Q: What is the target?

A: It is a 4-fold beta flower domain-containing protein from Gammaproteobacteria, possibly just one domain of it.

Q: Here is the target sequence: MKSVMSLDFYDMQHKPIAYTDDDEHLYAYCGRPLAYFHEGSVYSYPGLHLGFIANGYIRDNNGHIVLRTPESGGGSMKMWLLPPPPKGPKQMRYLKCRRRPKFYALMRLFQSKIPGDEFFS

And the starting nanobody: EVQLVESGGGLVQPGRSLTLSCAASGFSIVFYSMGWYRQAPGKQRELVAAIFAGSTNYADSVKGRFTISRDNAKNSIYLQMNSLRPEDTALYYCARFDPENPNPEDNYWGQGTQVTVSS

Here is the predicted structure of the unmutated complex.
């Protein structure tokens, strides 16, 4: 098996919102496909750039945390998490579209957050 | 449970090559910053190479000689080390880290694999 386990995402109120078990698609627990991942970004199926996924967080286009995993922030939130509902059957996915890939600009921003950024000047 | 297992270290002559491997389990590497660190005797552990999505970054001392790569299907990262020098002698660690969290205690570390470059 290529991926060891599914990854569950919780909102800031500790409610389970969505999961991925294929590293490619984000599902609601009822099985409805919500979004897909590409190169650290989250897209709607029509291709709208929704945000970013990295290091235990899904962030919106303003960089604010929307969803997080149980291990994010060192795992301190785990005791507050509501149990996820059972996963329903996966529903038909739409074809992916990546018409506006903002990913590349924000990947350079990831590198610029390294403490040594001042050394590049 | 997160585990990182390094392999591929050894004793080699200067100018030779080695490939280090790190097999990850308990999480998918696809969504995490992964990297190789090294620690020489008497020195602090230093980041050697990092990879996330399609982006890589290298310490100046290894740039052009070392290449980090990943294989998502095997849930593994690799470090190809070419033109090895005695200064590269160190214990090499695989890590999962968060660039926004500088506390090394929050990283996940392997146990390390020794690379020794000597005539």
């Amino acid at each position: 098996m290529k991926s060891v386990m599914s990854l569950d995402f919780y909102d800031m109120q500790h409610k389970p919102i969505a999961y991925t078990d294929d590293d490619e698609h984000l599902y609601a627990y009822c099985g409805r496909p919500l979004a897909y991942f590409h190169e650290g970004s989250v897209y709607s199926y029509p291709g709208l750039h929704l945000g970013f996924i990295a290091n235990g967080y899904i962030r919106d286009n303003n960089g604010h945390i929307v969803l997080r995993t149980p291990e994010s922030g060192g795992g301190s939130m785990k005791m507050w998490l509501l149990p996820p509902p059972p996963k329903g059957p996966k529903q038909m996915r739409y074809l992916k579209c990546r018409r506006r890939p903002k990913f590349y600009a924000l990947m350079r921003l990831f590198q610029s957050k390294i403490p040594g950024d001042e050394f590049f000047s | 449970e997160v585990q990182l297992v390094e392999s591929g270290g050894g004793l080699v002559q200067p100018g030779r090559s080695l490939t280090l491997s790190c097999a990850a389990s308990g999480f998918s590497i696809v969504f995490y910053s992964m990297g190789w660190y090294r620690q020489a005797p008497g020195k602090q552990r230093e980041l050697v190479a990092a990879i996330f999505a399609g982006s890589t970054n290298y310490a100046d001392s290894v740039k052009g000689r070392f290449t980090i790569s990943r294989d998502n299907a095997k849930n593994s990262i690799y470090l190809q080390m070419n033109s090895l020098r005695p200064e590269d002698t160190a214990l090499y660690y695989c890590a999962r880290f968060d660039p926004e969290n500088p506390n090394p205690e929050d990283n996940y570390w392997g146990q390390g694999t020794q690379v020794t470059v000597s005539s």

Numbering sequentially along each chain, where do they meet?

A: On a patch of strands and loops. In the binder's CDR1, S28 and V30 meet target D23, F31 rests against target D23, F37 and I53, and residues 31 to 33 hold target N55. CDR2 covers target E39, G40 and A54, while CDR3 reaches target R59. All structures and outcomes here are computed, not measured.

Q: If we make V30R and S55Q, do we lose affinity?

A: Yes, predicted affinity falls. Binder V30 lies against target D23, while binder S55 has no steady partner. Arginine might seem suited to an acidic neighbour, but the variant cannot be placed reliably, so its contacts are unknown.

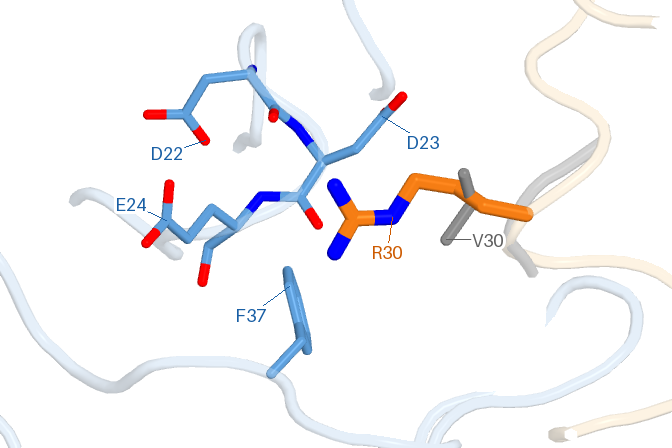
V30R is overlaid on the earlier pose near target D23 and F37, with the old side chain gray, the new one orange and target residues blue. Each close-up shows one of several predicted models, with close polar atoms joined by dashes; the text goes by what most predictions agree on, which may be fewer bonds.

Q: Do S33R and G54F make this binder stickier?

A: No, it is predicted to be less sticky. Binder S33 hydrogen-bonds to target N55, and binder G54 makes a backbone hydrogen bond with target E39. Bulky replacements may crowd these contacts, though the new arrangement is uncertain.

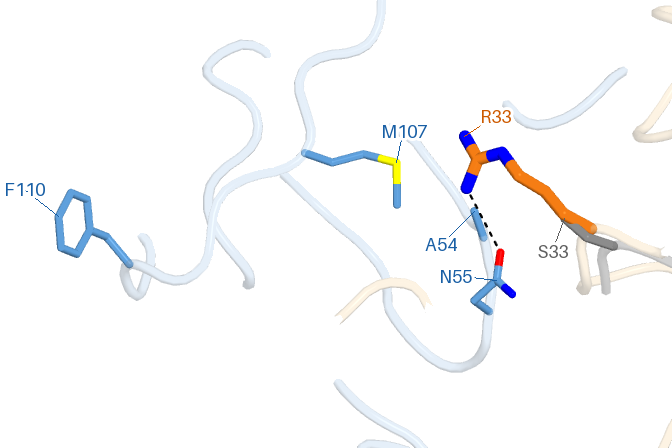
S33R is shown with target A54, N55, M107 and F110.

Q: Do V30K and E100L improve binding?

A: No, they make modelled binding worse. Leucine cannot keep binder E100's salt bridge to target R59, and lysine changes the side chain facing target D23. Without a dependable pose, either could be responsible.

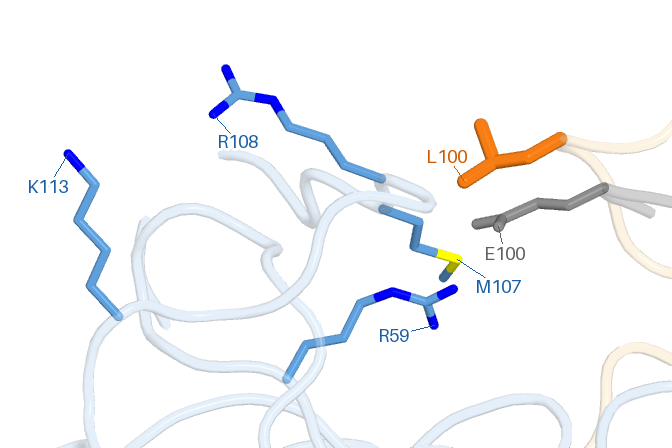
E100L is shown with target R59 and M107.

Q: Does the G26L, V30F variant bind less well than the working design?

A: Yes, less well in the prediction. Binder G26 only grazes target V4 and M5, and V30 sits against target D23. Both replacements add bulk that CDR1 may not accommodate, but no clear pose emerges.

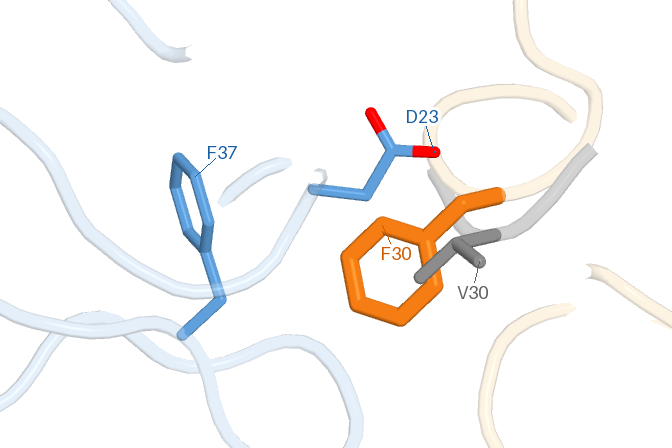
V30F is shown with target D23 and F37.

Q: Is the S28R, D98L variant a poorer binder?

A: Yes, it is predicted to be poorer. It removes the serine that hydrogen-bonds to target D23 and an aspartate that brushes target N55 and Y57. Losing that bond may matter; where the new side chains go is unresolved.

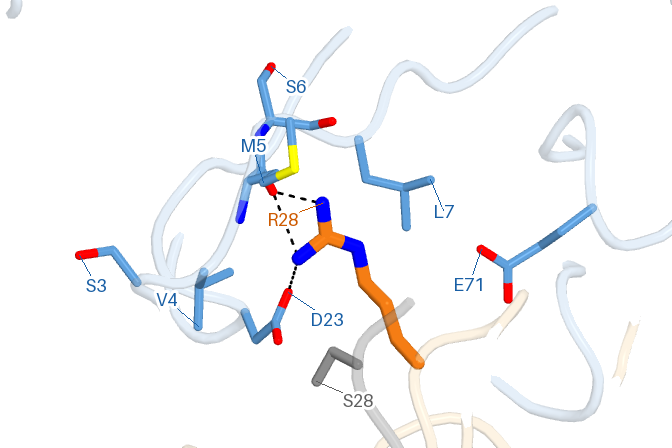
S28R is shown with target M5, L7 and D23.

Q: Would you expect F31K and P99W to help the binder engage?

A: No, they should hinder engagement, so the starting sequence remains the working design. Lysine would bring charge to the target's hydrophobic F37 and I53, and tryptophan enlarges a residue that skims target N55. Either could hurt, though the variant's placement is uncertain.

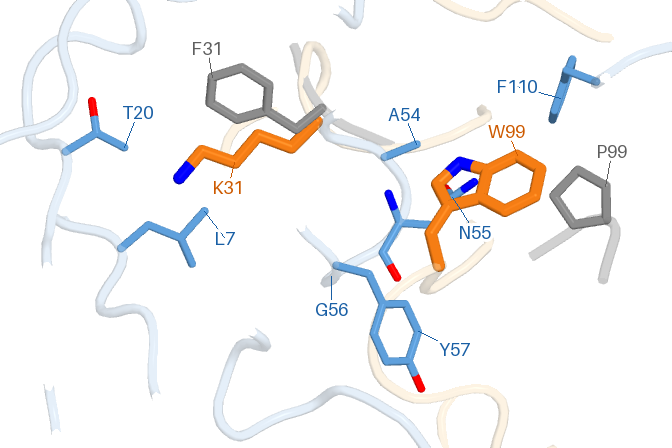
F31K and P99W are overlaid on the earlier pose near target L7, N55 and Y57.

Q: If we make F31L and G54D, do we lose affinity?

A: No, predicted affinity rises greatly, and both enter the working design. Like phenylalanine, binder L31 nestles against target D23, F37 and I53 and bonds backbone to backbone with target N55. Binder D54 trades glycine's backbone hydrogen bond for packing against target E39, despite their like charges. The pose shifts, and binder E100 loses its salt bridge. Leucine may fit better, but the contacts do not explain the gain or separate the two replacements.

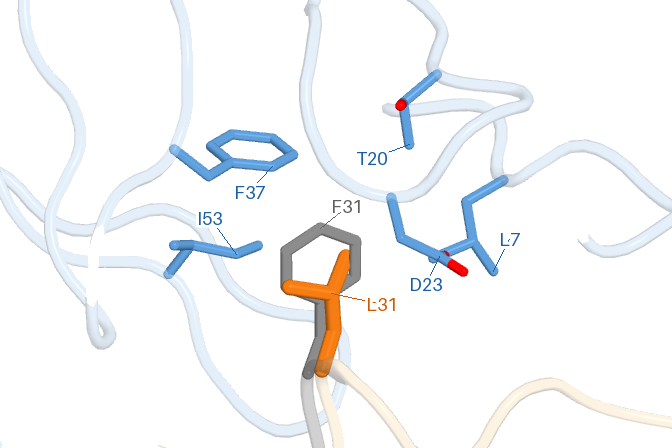
F31L is shown with target L7, D23, F37 and I53.

Q: Do V30R and A53R make it stickier?

A: No, far less sticky, by prediction. Binder V30 and A53 lie against target D23 and E39, respectively. Arginines offer complementary charge but may be too long here; no trustworthy pose shows them pairing.

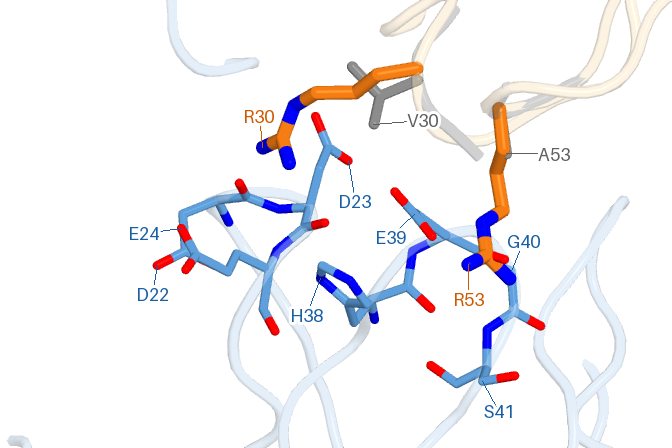
A53R and V30R are overlaid on the earlier pose near target D23 and E39.

Q: Do G26S and S28T improve binding?

A: No, computed binding is much worse. Binder G26 grazes target M5, and S28 hydrogen-bonds to target D23. Threonine keeps a hydroxyl but adds a branch, while serine restricts the backbone more than glycine. CDR1 geometry may suffer, though the new contacts are unknown.

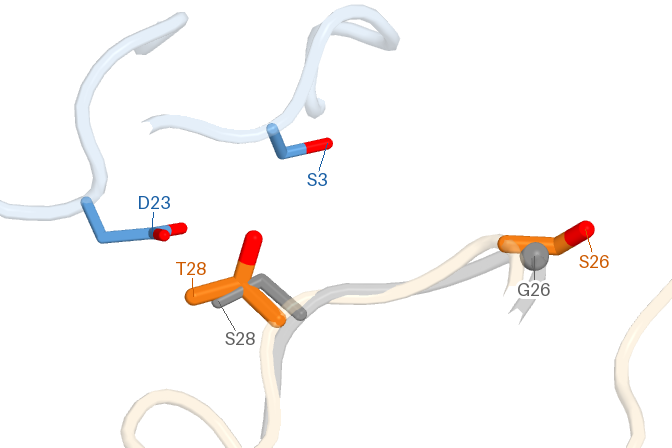
S28T and G26S are overlaid on the earlier pose near target S3 and D23.

Q: Does the L31I, E100I variant bind less well than the working design?

A: Yes, far less well as modelled. Isoleucine branches nearer the backbone than leucine and may fit poorly against target F37 and I53. Binder E100, which now leans on target M107, changes too, and no reliable pose distinguishes the effects.

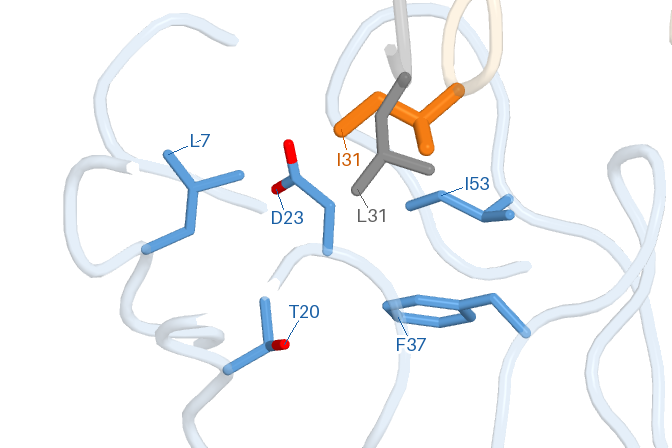
L31I is shown with target D23, F37 and I53.

Q: Is the V30R, D98N variant a poorer binder?

A: Yes, it is predicted to be far poorer. Binder V30 touches target D23, and D98 now rests on target N55; their replacements cannot be placed with confidence. Every variant containing V30R has lost ground, though always with a second replacement.

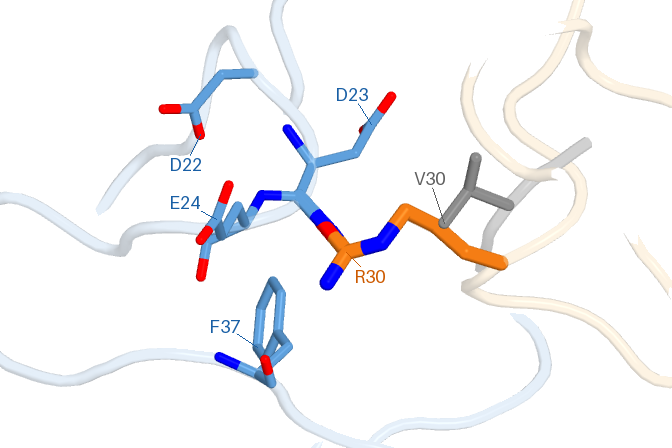
V30R is shown with target D22, D23, E24 and F37.

Q: Would you expect D98N and E100F to help engagement?

A: No, they should hinder it severely. These binder residues contact target N55 and M107, respectively. Phenylalanine could suit methionine, but no convincing pose results. Removing negative charge from CDR3 may be part of the cost.

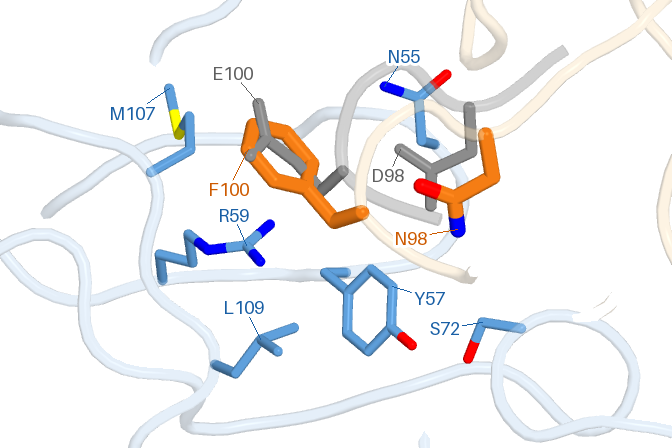
E100F and D98N are shown with target N55, Y57, R59 and M107.

Q: If we make L31F and D106N, do we lose affinity?

A: Yes, predicted affinity falls sharply. Phenylalanine returns to the position facing target F37 and I53, and binder D106, which touches target G74, loses its charge. This fits a preference for leucine, but the pose is uncertain and D106N could also be responsible.

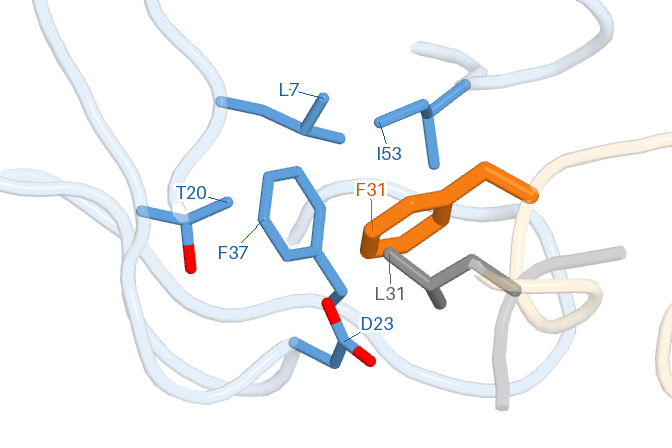
L31F is shown with target D23, F37 and I53.

Q: Do S33T and F97W make the binder stickier?

A: No, it is modelled as less sticky. Binder T33 keeps serine's hydrogen bonds to target N55 and adds contact with target F119, while W97, like F97, only brushes target N55. The pose shifts: binder Y32 gains contact with target G56, binder D98 leaves target N55 to hydrogen-bond with target Y57, and binder A53 and D54 stop packing against target E39. That loosening of CDR2 may outweigh the gains.

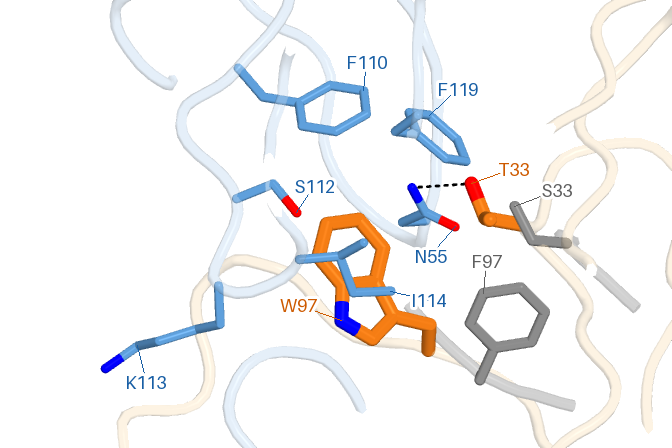
S33T and F97W are shown with target N55, F110 and F119.

Q: Do S28N and L31D improve binding?

A: No, they make predicted binding far worse. Binder S28's hydrogen bond to target D23 is put at risk, and aspartate would bring negative charge beside both that acid and the target's hydrophobic F37 and I53. This mismatch is an inference, since no pose is dependable.

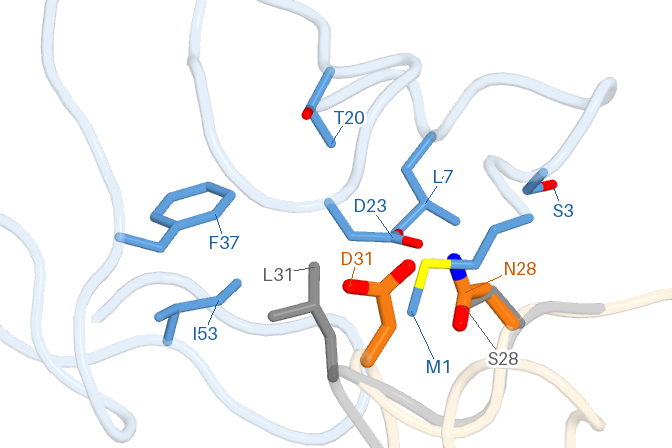
L31D and S28N are overlaid on the earlier pose near target D23, F37 and I53.

Q: Does the V30N, S55E variant bind less well?

A: Yes, far less well in the prediction. Asparagine may not reproduce valine's packing against target D23. Binder S55 has no lasting contact, but glutamate adds another acid to the loop facing target E39. The resulting contacts are unclear.

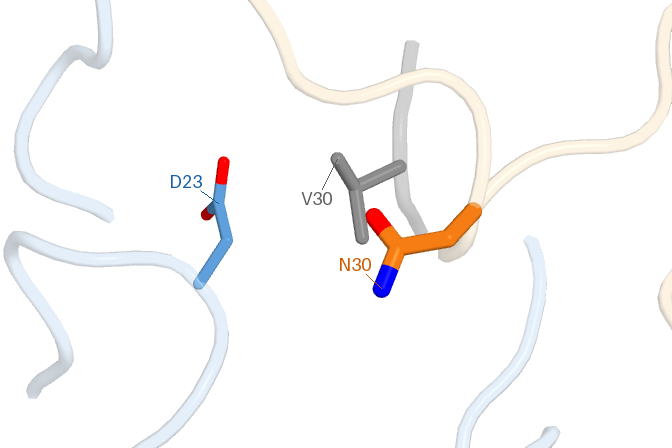
V30N is shown with target D23.

Q: Is the S28G, F52L variant a poorer binder than the working design?

A: Yes, much poorer as computed. Binder G28 loses the hydrogen bond and scarcely reaches target D23. Binder L52 keeps phenylalanine's contact with target A54 but loses target G40. The pose shifts and restores binder E100's salt bridge to target R59, which apparently cannot compensate.

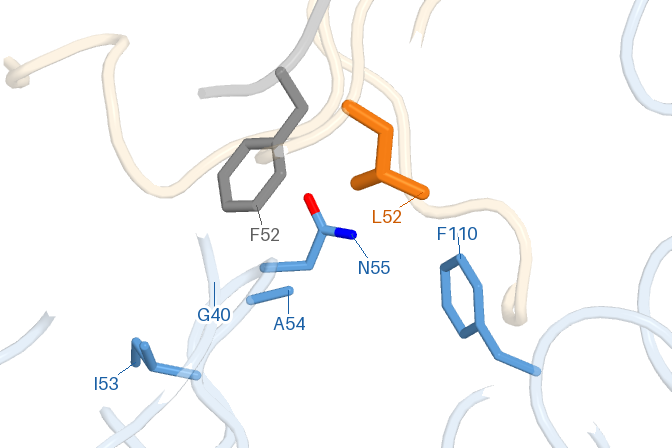
F52L is shown with target G40, I53 and A54.

Q: Would you expect S28Y and E100K to help engagement?

A: No, they should hinder it greatly. Tyrosine may be too large to copy serine's bond to target D23, and lysine reverses the charge of the binder residue resting on target M107. Neither can be positioned reliably.

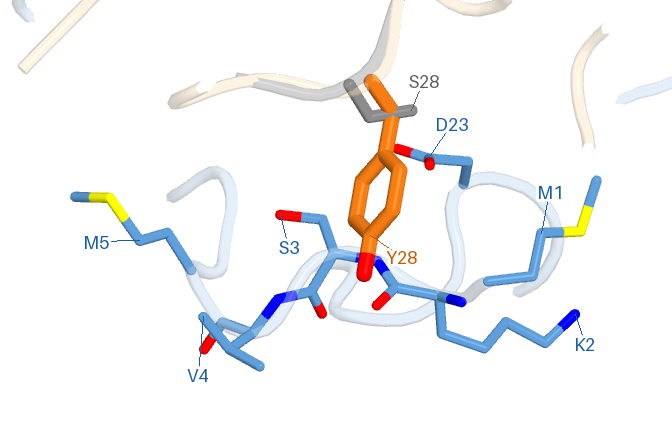
S28Y is overlaid on the earlier pose near target S3, M5 and D23.

Q: If we make S33T and N57Y, do we lose affinity?

A: No, we gain predicted affinity, and both join the working design. Binder T33 preserves serine's hydrogen bonds to target N55, while binder position 57 has no steady target contact before or after. The contacts leave the gain unexplained. S33T also appears in the losing variant with F97W, so its own effect is unknown.

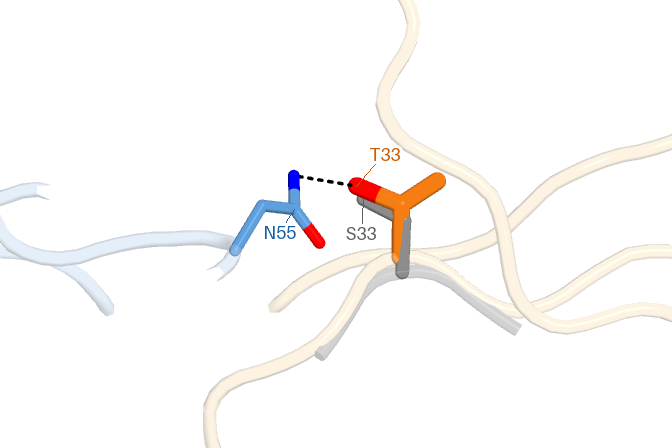
S33T is shown with target N55.

Q: Which design is best overall?

A: The one carrying F31L, S33T, G54D and N57Y. It is predicted to bind far better than the start, with moderate confidence in its interface.

Its sequence is: EVQLVESGGGLVQPGRSLTLSCAASGFSIVLYTMGWYRQAPGKQRELVAAIFADSTYYADSVKGRFTISRDNAKNSIYLQMNSLRPEDTALYYCARFDPENPNPEDNYWGQGTQVTVSS

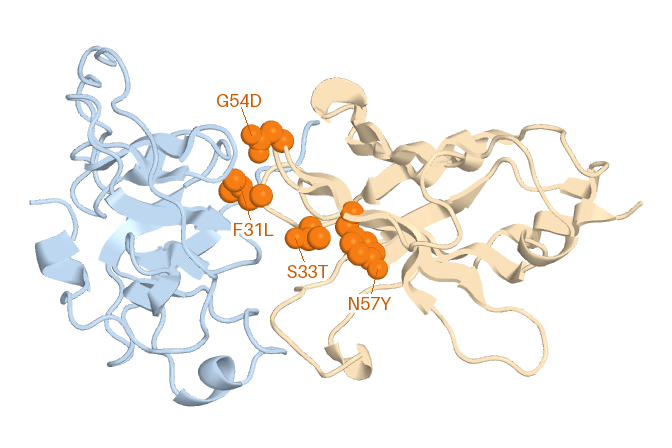
The final complex is shown with the target pale blue, the binder pale orange and side chains that differ from the start as orange spheres.

Q: What does this target want from a binder?

A: The predictions favor an interface built around CDR1: a small hydrogen-bonding serine at 28 and a compact valine at 30 against target D23, leucine at 31 against target F37 and I53, and a small hydroxyl side chain at 33. Target N55 is held by that residue, by binder Y32 and by the backbone of binder L31.

In CDR2, they favor aromatic F52 across target G40 and A54, with small A53 beside target E39. The best design also carries D54 and Y57, whose roles are unclear, and keeps CDR3's acidic D98, E100 and D106 against target N55, M107 and G74, respectively.

They disfavor charge at binder position 31, bulk at 28, 30 or 33, and long basic side chains facing the target's acids. A salt bridge to target R59 appears dispensable. Because every variant pairs two replacements, each single-position preference remains an inference.